Editing a nanobody against a DUF3284 domain-containing protein

The target is a DUF3284 domain-containing protein from Erysipelotrichaceae: MEITKLLRGKKETCYHIFIESVLADINANSEDGKVYTETDLHPGFTYYKKLQTKMGKAGRVKVELAQLVPNEVYVAKFYSAQGVNTVSYHLEDEDDDLFGITYSEDFVSDKTSKNLNFSLMSKLYARSSKKKMNLMLNQLQALVDSQE

The starting binder is a nanobody, numbered sequentially along its chain: QVQLQESGGGLVQAGGSLRLSCAASGRTSLIVAMGWFRKAPGKEREFVAAIDLPLGTTYYADSVKGRFAFSRDNAKNTVYLQMNSLKPEDTAVYYCVAMFFLGESPREESSYIYWGQGTQVTVSS

Nothing here rests on measurement; every structure and every outcome is a prediction.

1. Problem: Is the binder with S110N, in CDR3, predicted to bind better than the starting design, worse, or the same? Solution: Better. Ser110 has no lasting contact with the target, whereas Asn110 just reaches the target's Leu51 and Gln52, where a strand meets a loop. The longer polar side chain plausibly helps, though the binder's Phe100 also gains a backbone hydrogen bond to the target's Ser21. This design becomes the reference.

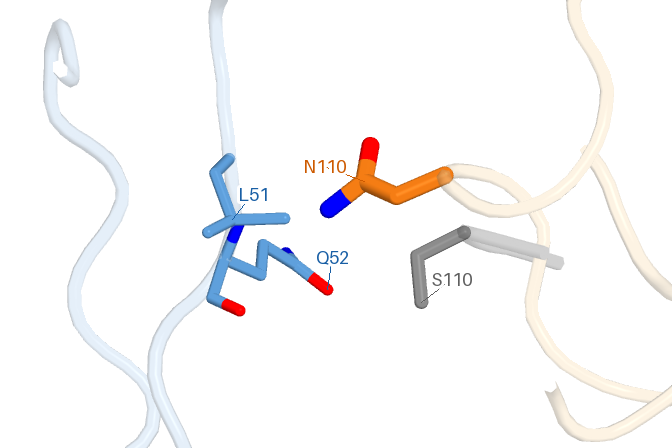
S110N beside the target's Leu51 and Gln52, with the old side chain gray, the new one orange and target residues blue. The close-ups each come from a single predicted structure, whose polar contacts are dashed; the description keeps to bonds found in a majority of the models.

2. Problem: Does L55V, in CDR2, strengthen the binder's predicted hold? Solution: No, it weakens it. Leu55 rests against Asn138 and Gln139 on a target helix, and the shorter valine keeps neither contact. The binder also shifts and loses the hydrogen bond to the target's Ser21, so the cost may not be purely local. Leu55 stays.

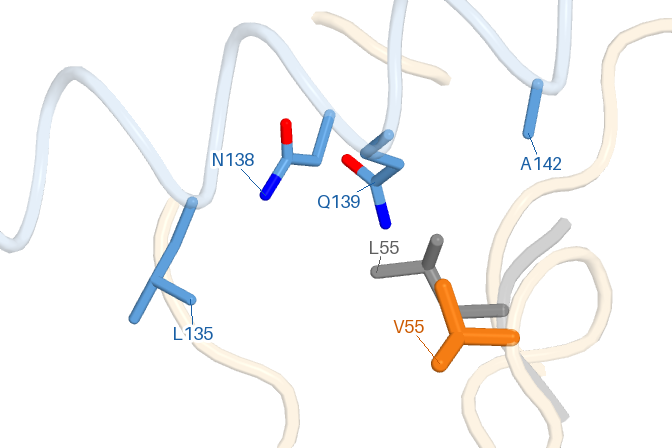
L55V near the target's Asn138 and Gln139.

3. Problem: Is L55G deleterious to predicted binding? Solution: No, it is roughly neutral. Glycine also gives up the target's Asn138 and Gln139, but the binder settles differently, with its Val32 and Pro54 against Gln139. These contacts may compensate, and lost leucine packing alone seems not to explain valine's result. The reference keeps Leu55.

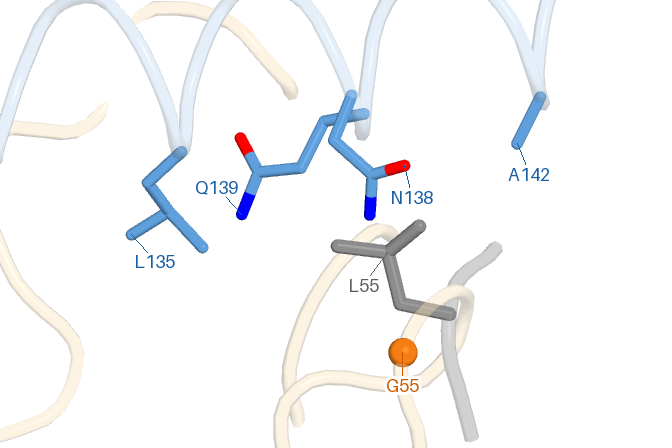
L55G near the target's Asn138 and Gln139.

4. Problem: Does R107E, in CDR3, undermine the reference's predicted binding? Solution: No, it keeps pace. Neither Arg107 nor Glu107 steadily touches the target, which probably explains why reversing the charge matters little. The pose moves, and the binder's Phe101 trades the target's Asp25 for Phe18 and Tyr89, without net benefit. The edit is not kept.

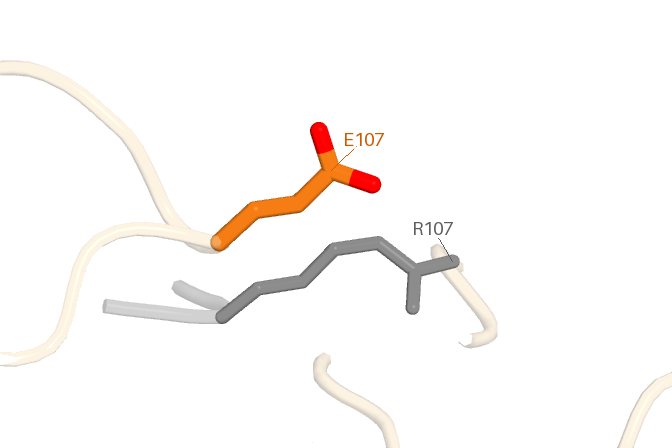
R107E, with no target residue near enough to draw.

5. Problem: With S29R, in CDR1, is predicted binding better, worse, or unchanged? Solution: Far worse. Ser29 only brushes the target's helical Leu143 and Gln147, while Arg29 lies against Gln147, and further packing appears elsewhere. The contacts do not explain the drop, although a long, charged side chain may be hard to accommodate here. Ser29 stays.

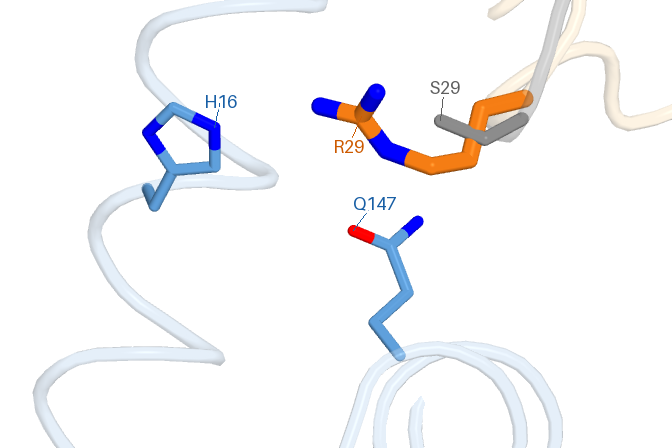
S29R near the target's His16 and Gln147.

6. Problem: Is F100V, in CDR3, expected to tighten the binder's grip? Solution: Yes, it tightens it. Phe100 packs against the target's Ala24 and makes a backbone hydrogen bond to Ser21. Val100 keeps both and also packs against Ser21, as the binder's Phe101 now does. A compact side chain may let the loop sit more snugly on this helix, outweighing contacts lost by the binder's Leu30 and Pro54. F100V joins S110N in the reference.

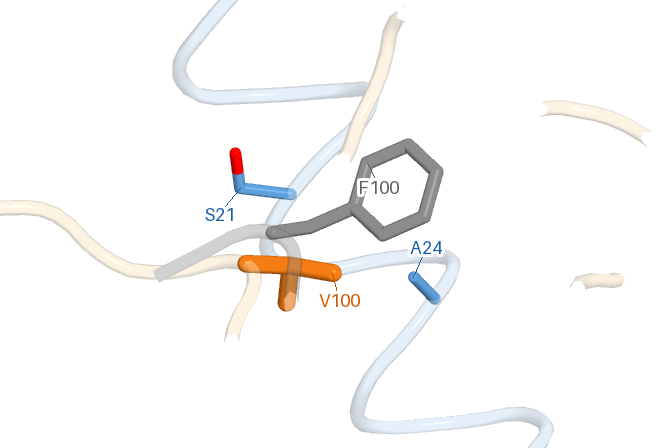
F100V against the target's Ser21 and Ala24.

7. Problem: Is F101L, the next position in CDR3, predicted to be deleterious? Solution: Yes, it is. Phe101 spreads across the target's Ser21, Val22 and Asp25, but Leu101 retains only Asp25. The binder's Val100 also loses its packing against that helix. Leucine is hydrophobic too, so the ring's breadth is probably what counts. Phe101 stays.

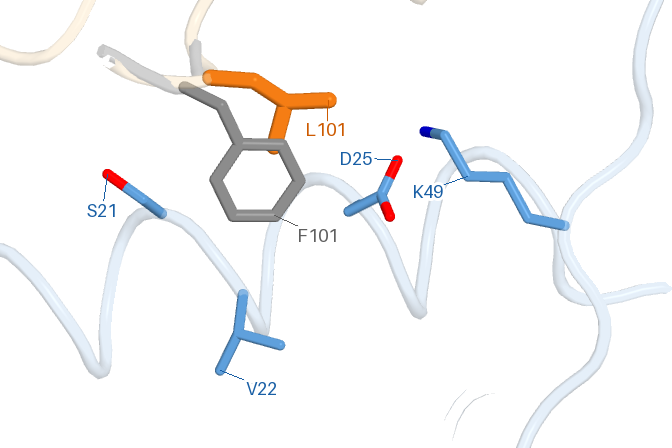
F101L beside the target's Ser21, Val22 and Asp25.

8. Problem: Does G103N, in CDR3, undercut what the reference is predicted to do well? Solution: No, it builds on it. The binder's Gly103 merely grazes the target's Met136 and Gln139. Asn103 reaches a strand and packs against the target's own Tyr103, with no other contact changes. An amide can lie against an aromatic ring, and here it likely fills space that glycine leaves empty. The reference now carries S110N, F100V and G103N.

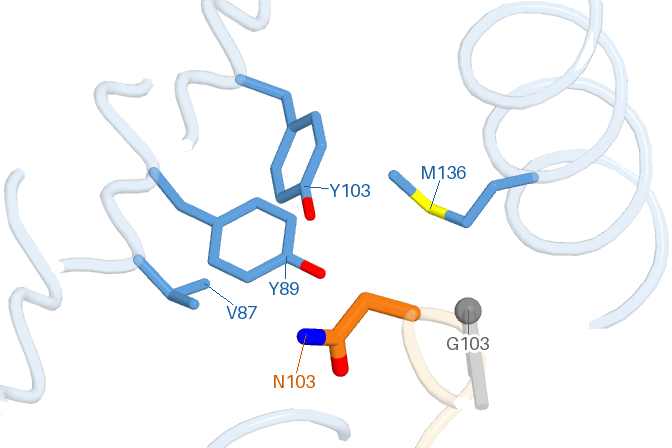
G103N near the target's Val87, Tyr89, Tyr103 and Met136.

9. Problem: On this updated reference, is L55V predicted to bind better, worse, or the same? Solution: Worse. Where Leu55 touches the target's Asn138 and Gln139, Val55 holds only Gln139. Since glycine is tolerated in round 3, shortness is an incomplete explanation; valine's branching next to the backbone may suit this loop poorly. The edit is dropped.

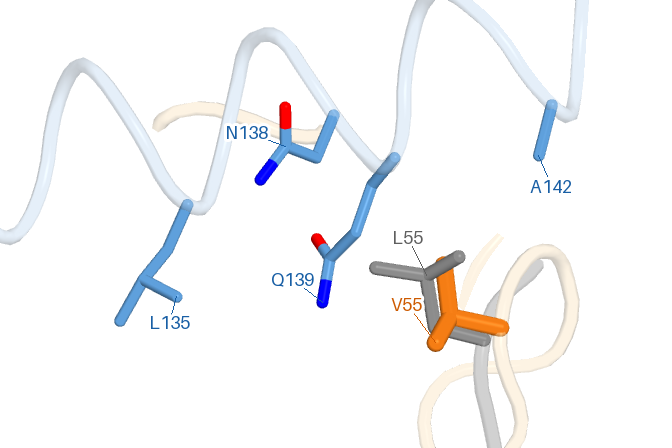
L55V on the updated reference, near the target's Asn138 and Gln139.

10. Problem: Does L55H strengthen the modelled binding? Solution: No, binding gets weaker. His55 keeps leucine's contact with the target's Asn138 but not with Gln139. The pose shifts, and the binder's Val100 and Phe101 lose the hydrogen bond and ring packing at the target's Ser21. A rigid, polar ring may fit this helix surface less readily than leucine. Leu55 stays.

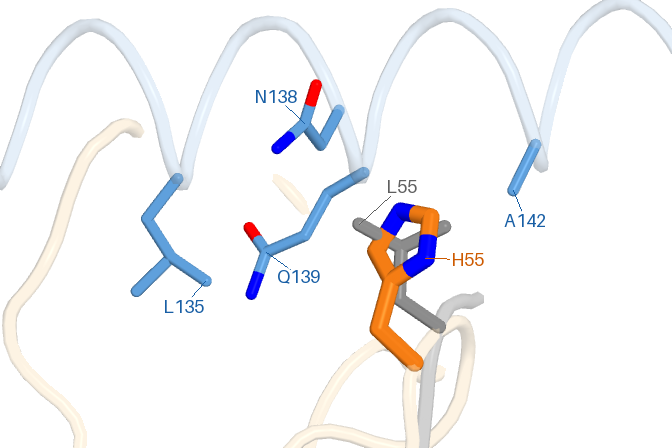
L55H near the target's Asn138 and Gln139.

11. Problem: Is Y114F, in CDR3, harmful to predicted binding? Solution: Yes, very harmful. Tyrosine and phenylalanine both just skim the target's Ala24, so direct contacts do not account for it. The binder moves, however, and its Phe101 leaves the target's Ser21 and Val22 for Ile17 and Phe18. The tyrosine hydroxyl may help hold CDR3 in shape. Tyr114 stays.

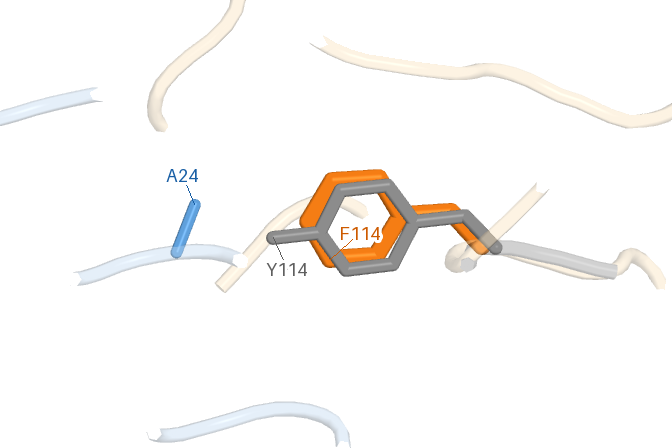
Y114F beside the target's Ala24.

12. Problem: Does N110R undermine the reference's expected hold on the target? Solution: Yes, severely. In this reference, Asn110 packs against the target's Leu51 and Gln52 and hydrogen-bonds to the Gln52 backbone. Arg110 keeps only Leu51, and the shifted binder loses its hydrogen bond to the target's Ser21. Asparagine's amide seems to have the appropriate reach, with serine too short and arginine too long. Asn110 stays.

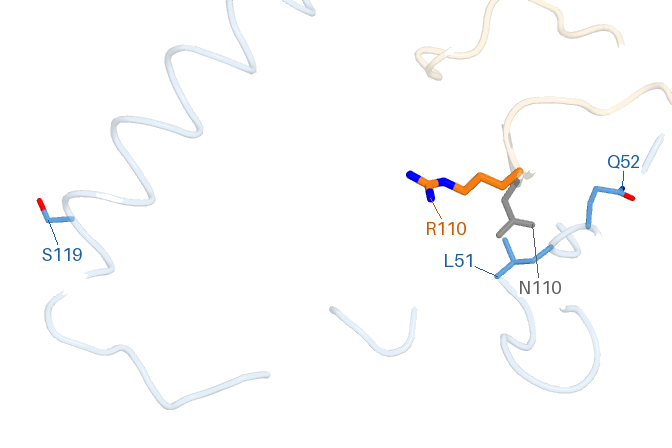
N110R near the target's Leu51, Gln52 and Ser119.

13. Problem: Does P54S, in CDR2, leave predicted binding better, worse, or the same? Solution: Much worse. Pro54 sits against the target's Gln139, but the serine variant yields no reliable placement, so its contacts cannot be read. Proline restricts the backbone and offers a nonpolar ring, and either property could matter. Pro54 stays.

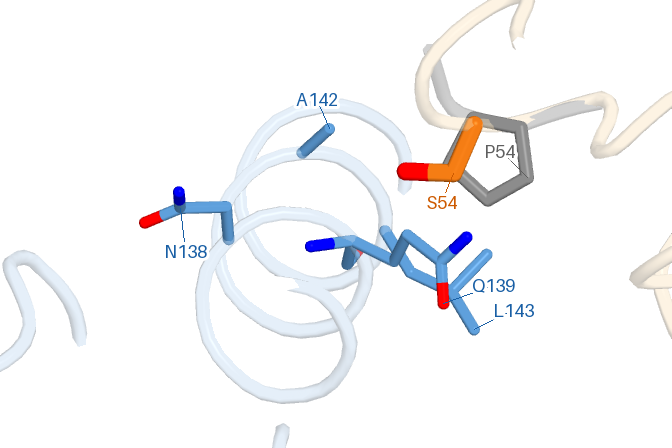
P54S laid onto the reference's pose, near the target's Asn138, Gln139, Ala142 and Leu143.

14. Problem: With Asn103 now in the binder, does F101L strengthen predicted binding? Solution: No, it weakens it. Leu101 keeps the target's Ser21 and Asp25 but misses Val22, and the binder's Asn103 loses the target's Tyr103. A new salt bridge from the binder's Glu104 to the target's Lys49 is apparently not enough. Both leucine variants lack the Val22 contact, suggesting that the ring's reach matters. Phe101 stays.

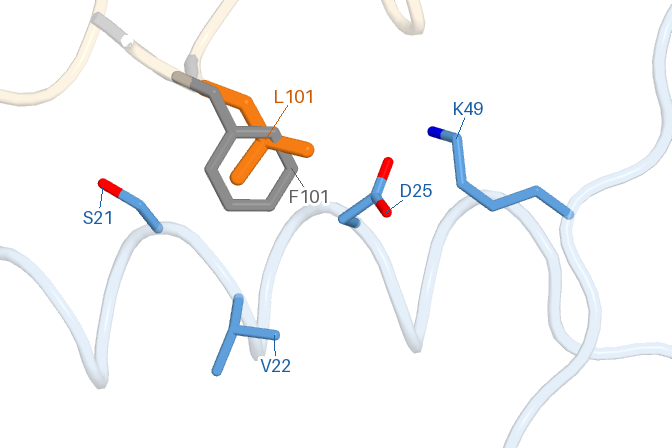
F101L on the updated reference, beside the target's Ser21, Val22, Asp25 and Lys49.

15. Problem: Is I113M, in CDR3, deleterious to modelled binding? Solution: Yes, it is. Ile113 covers the target's Ala24, Asp25 and Ala28 along one helix face, whereas Met113 touches only Ala28. The binder's Val100 also loses its hydrogen bond to the target's Ser21. Branched isoleucine probably fits this shallow surface better than a slender, flexible chain. Ile113 stays.

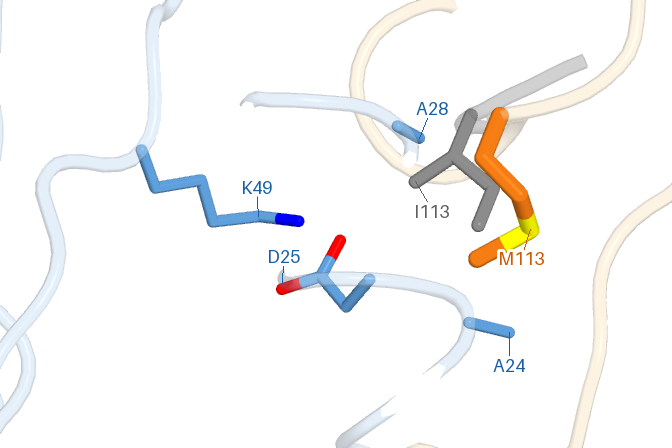
I113M beside the target's Ala24, Asp25 and Ala28.

The best design overall carries F100V, G103N and S110N, and is predicted to bind far better than the start, with a confidently modelled interface: QVQLQESGGGLVQAGGSLRLSCAASGRTSLIVAMGWFRKAPGKEREFVAAIDLPLGTTYYADSVKGRFAFSRDNAKNTVYLQMNSLKPEDTAVYYCVAMVFLNESPREENSYIYWGQGTQVTVSS

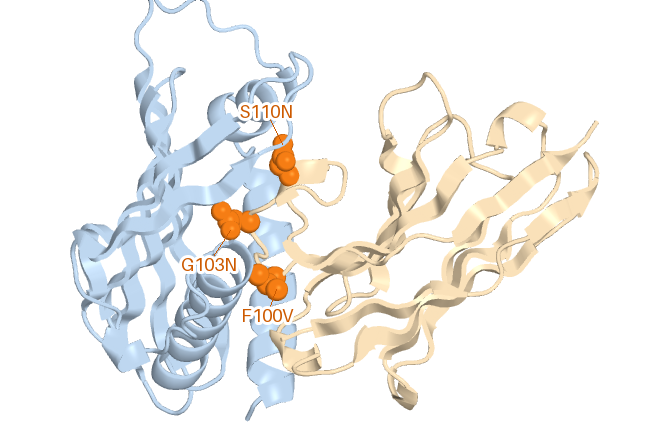
The final complex, with the target pale blue, the binder pale orange and the side chains that differ from the start as orange spheres.

What does this target want from a binder? Along its helix from Ser21 to Ala28, the predictions favor shaped hydrophobic side chains in CDR3: compact Val100 with its backbone hydrogen bond, aromatic Phe101 and branched Ile113. In CDR1, Arg27 forms a salt bridge with the target's Glu20 and Leu30 packs against it, though neither position is edited here.

Around the target's Gln139, the predictions favor keeping the binder's Pro54 and Leu55, with glycine tolerated at 55 in an earlier reference. The binder's Asp52 hydrogen-bonds to Gln139 and its Leu102 packs against the target's Met136, Gln139 and Leu140; both are likewise untested. Modest amides are favored at binder positions 103 and 110, reaching the target's Tyr103 and its Leu51 and Gln52, respectively.

The predictions argue most strongly against arginine at binder positions 29 or 110, serine at 54, and removing the Tyr114 hydroxyl. They also disfavor valine or histidine at 55, leucine at 101 and methionine at 113, while reversing the charge at 107 makes little difference.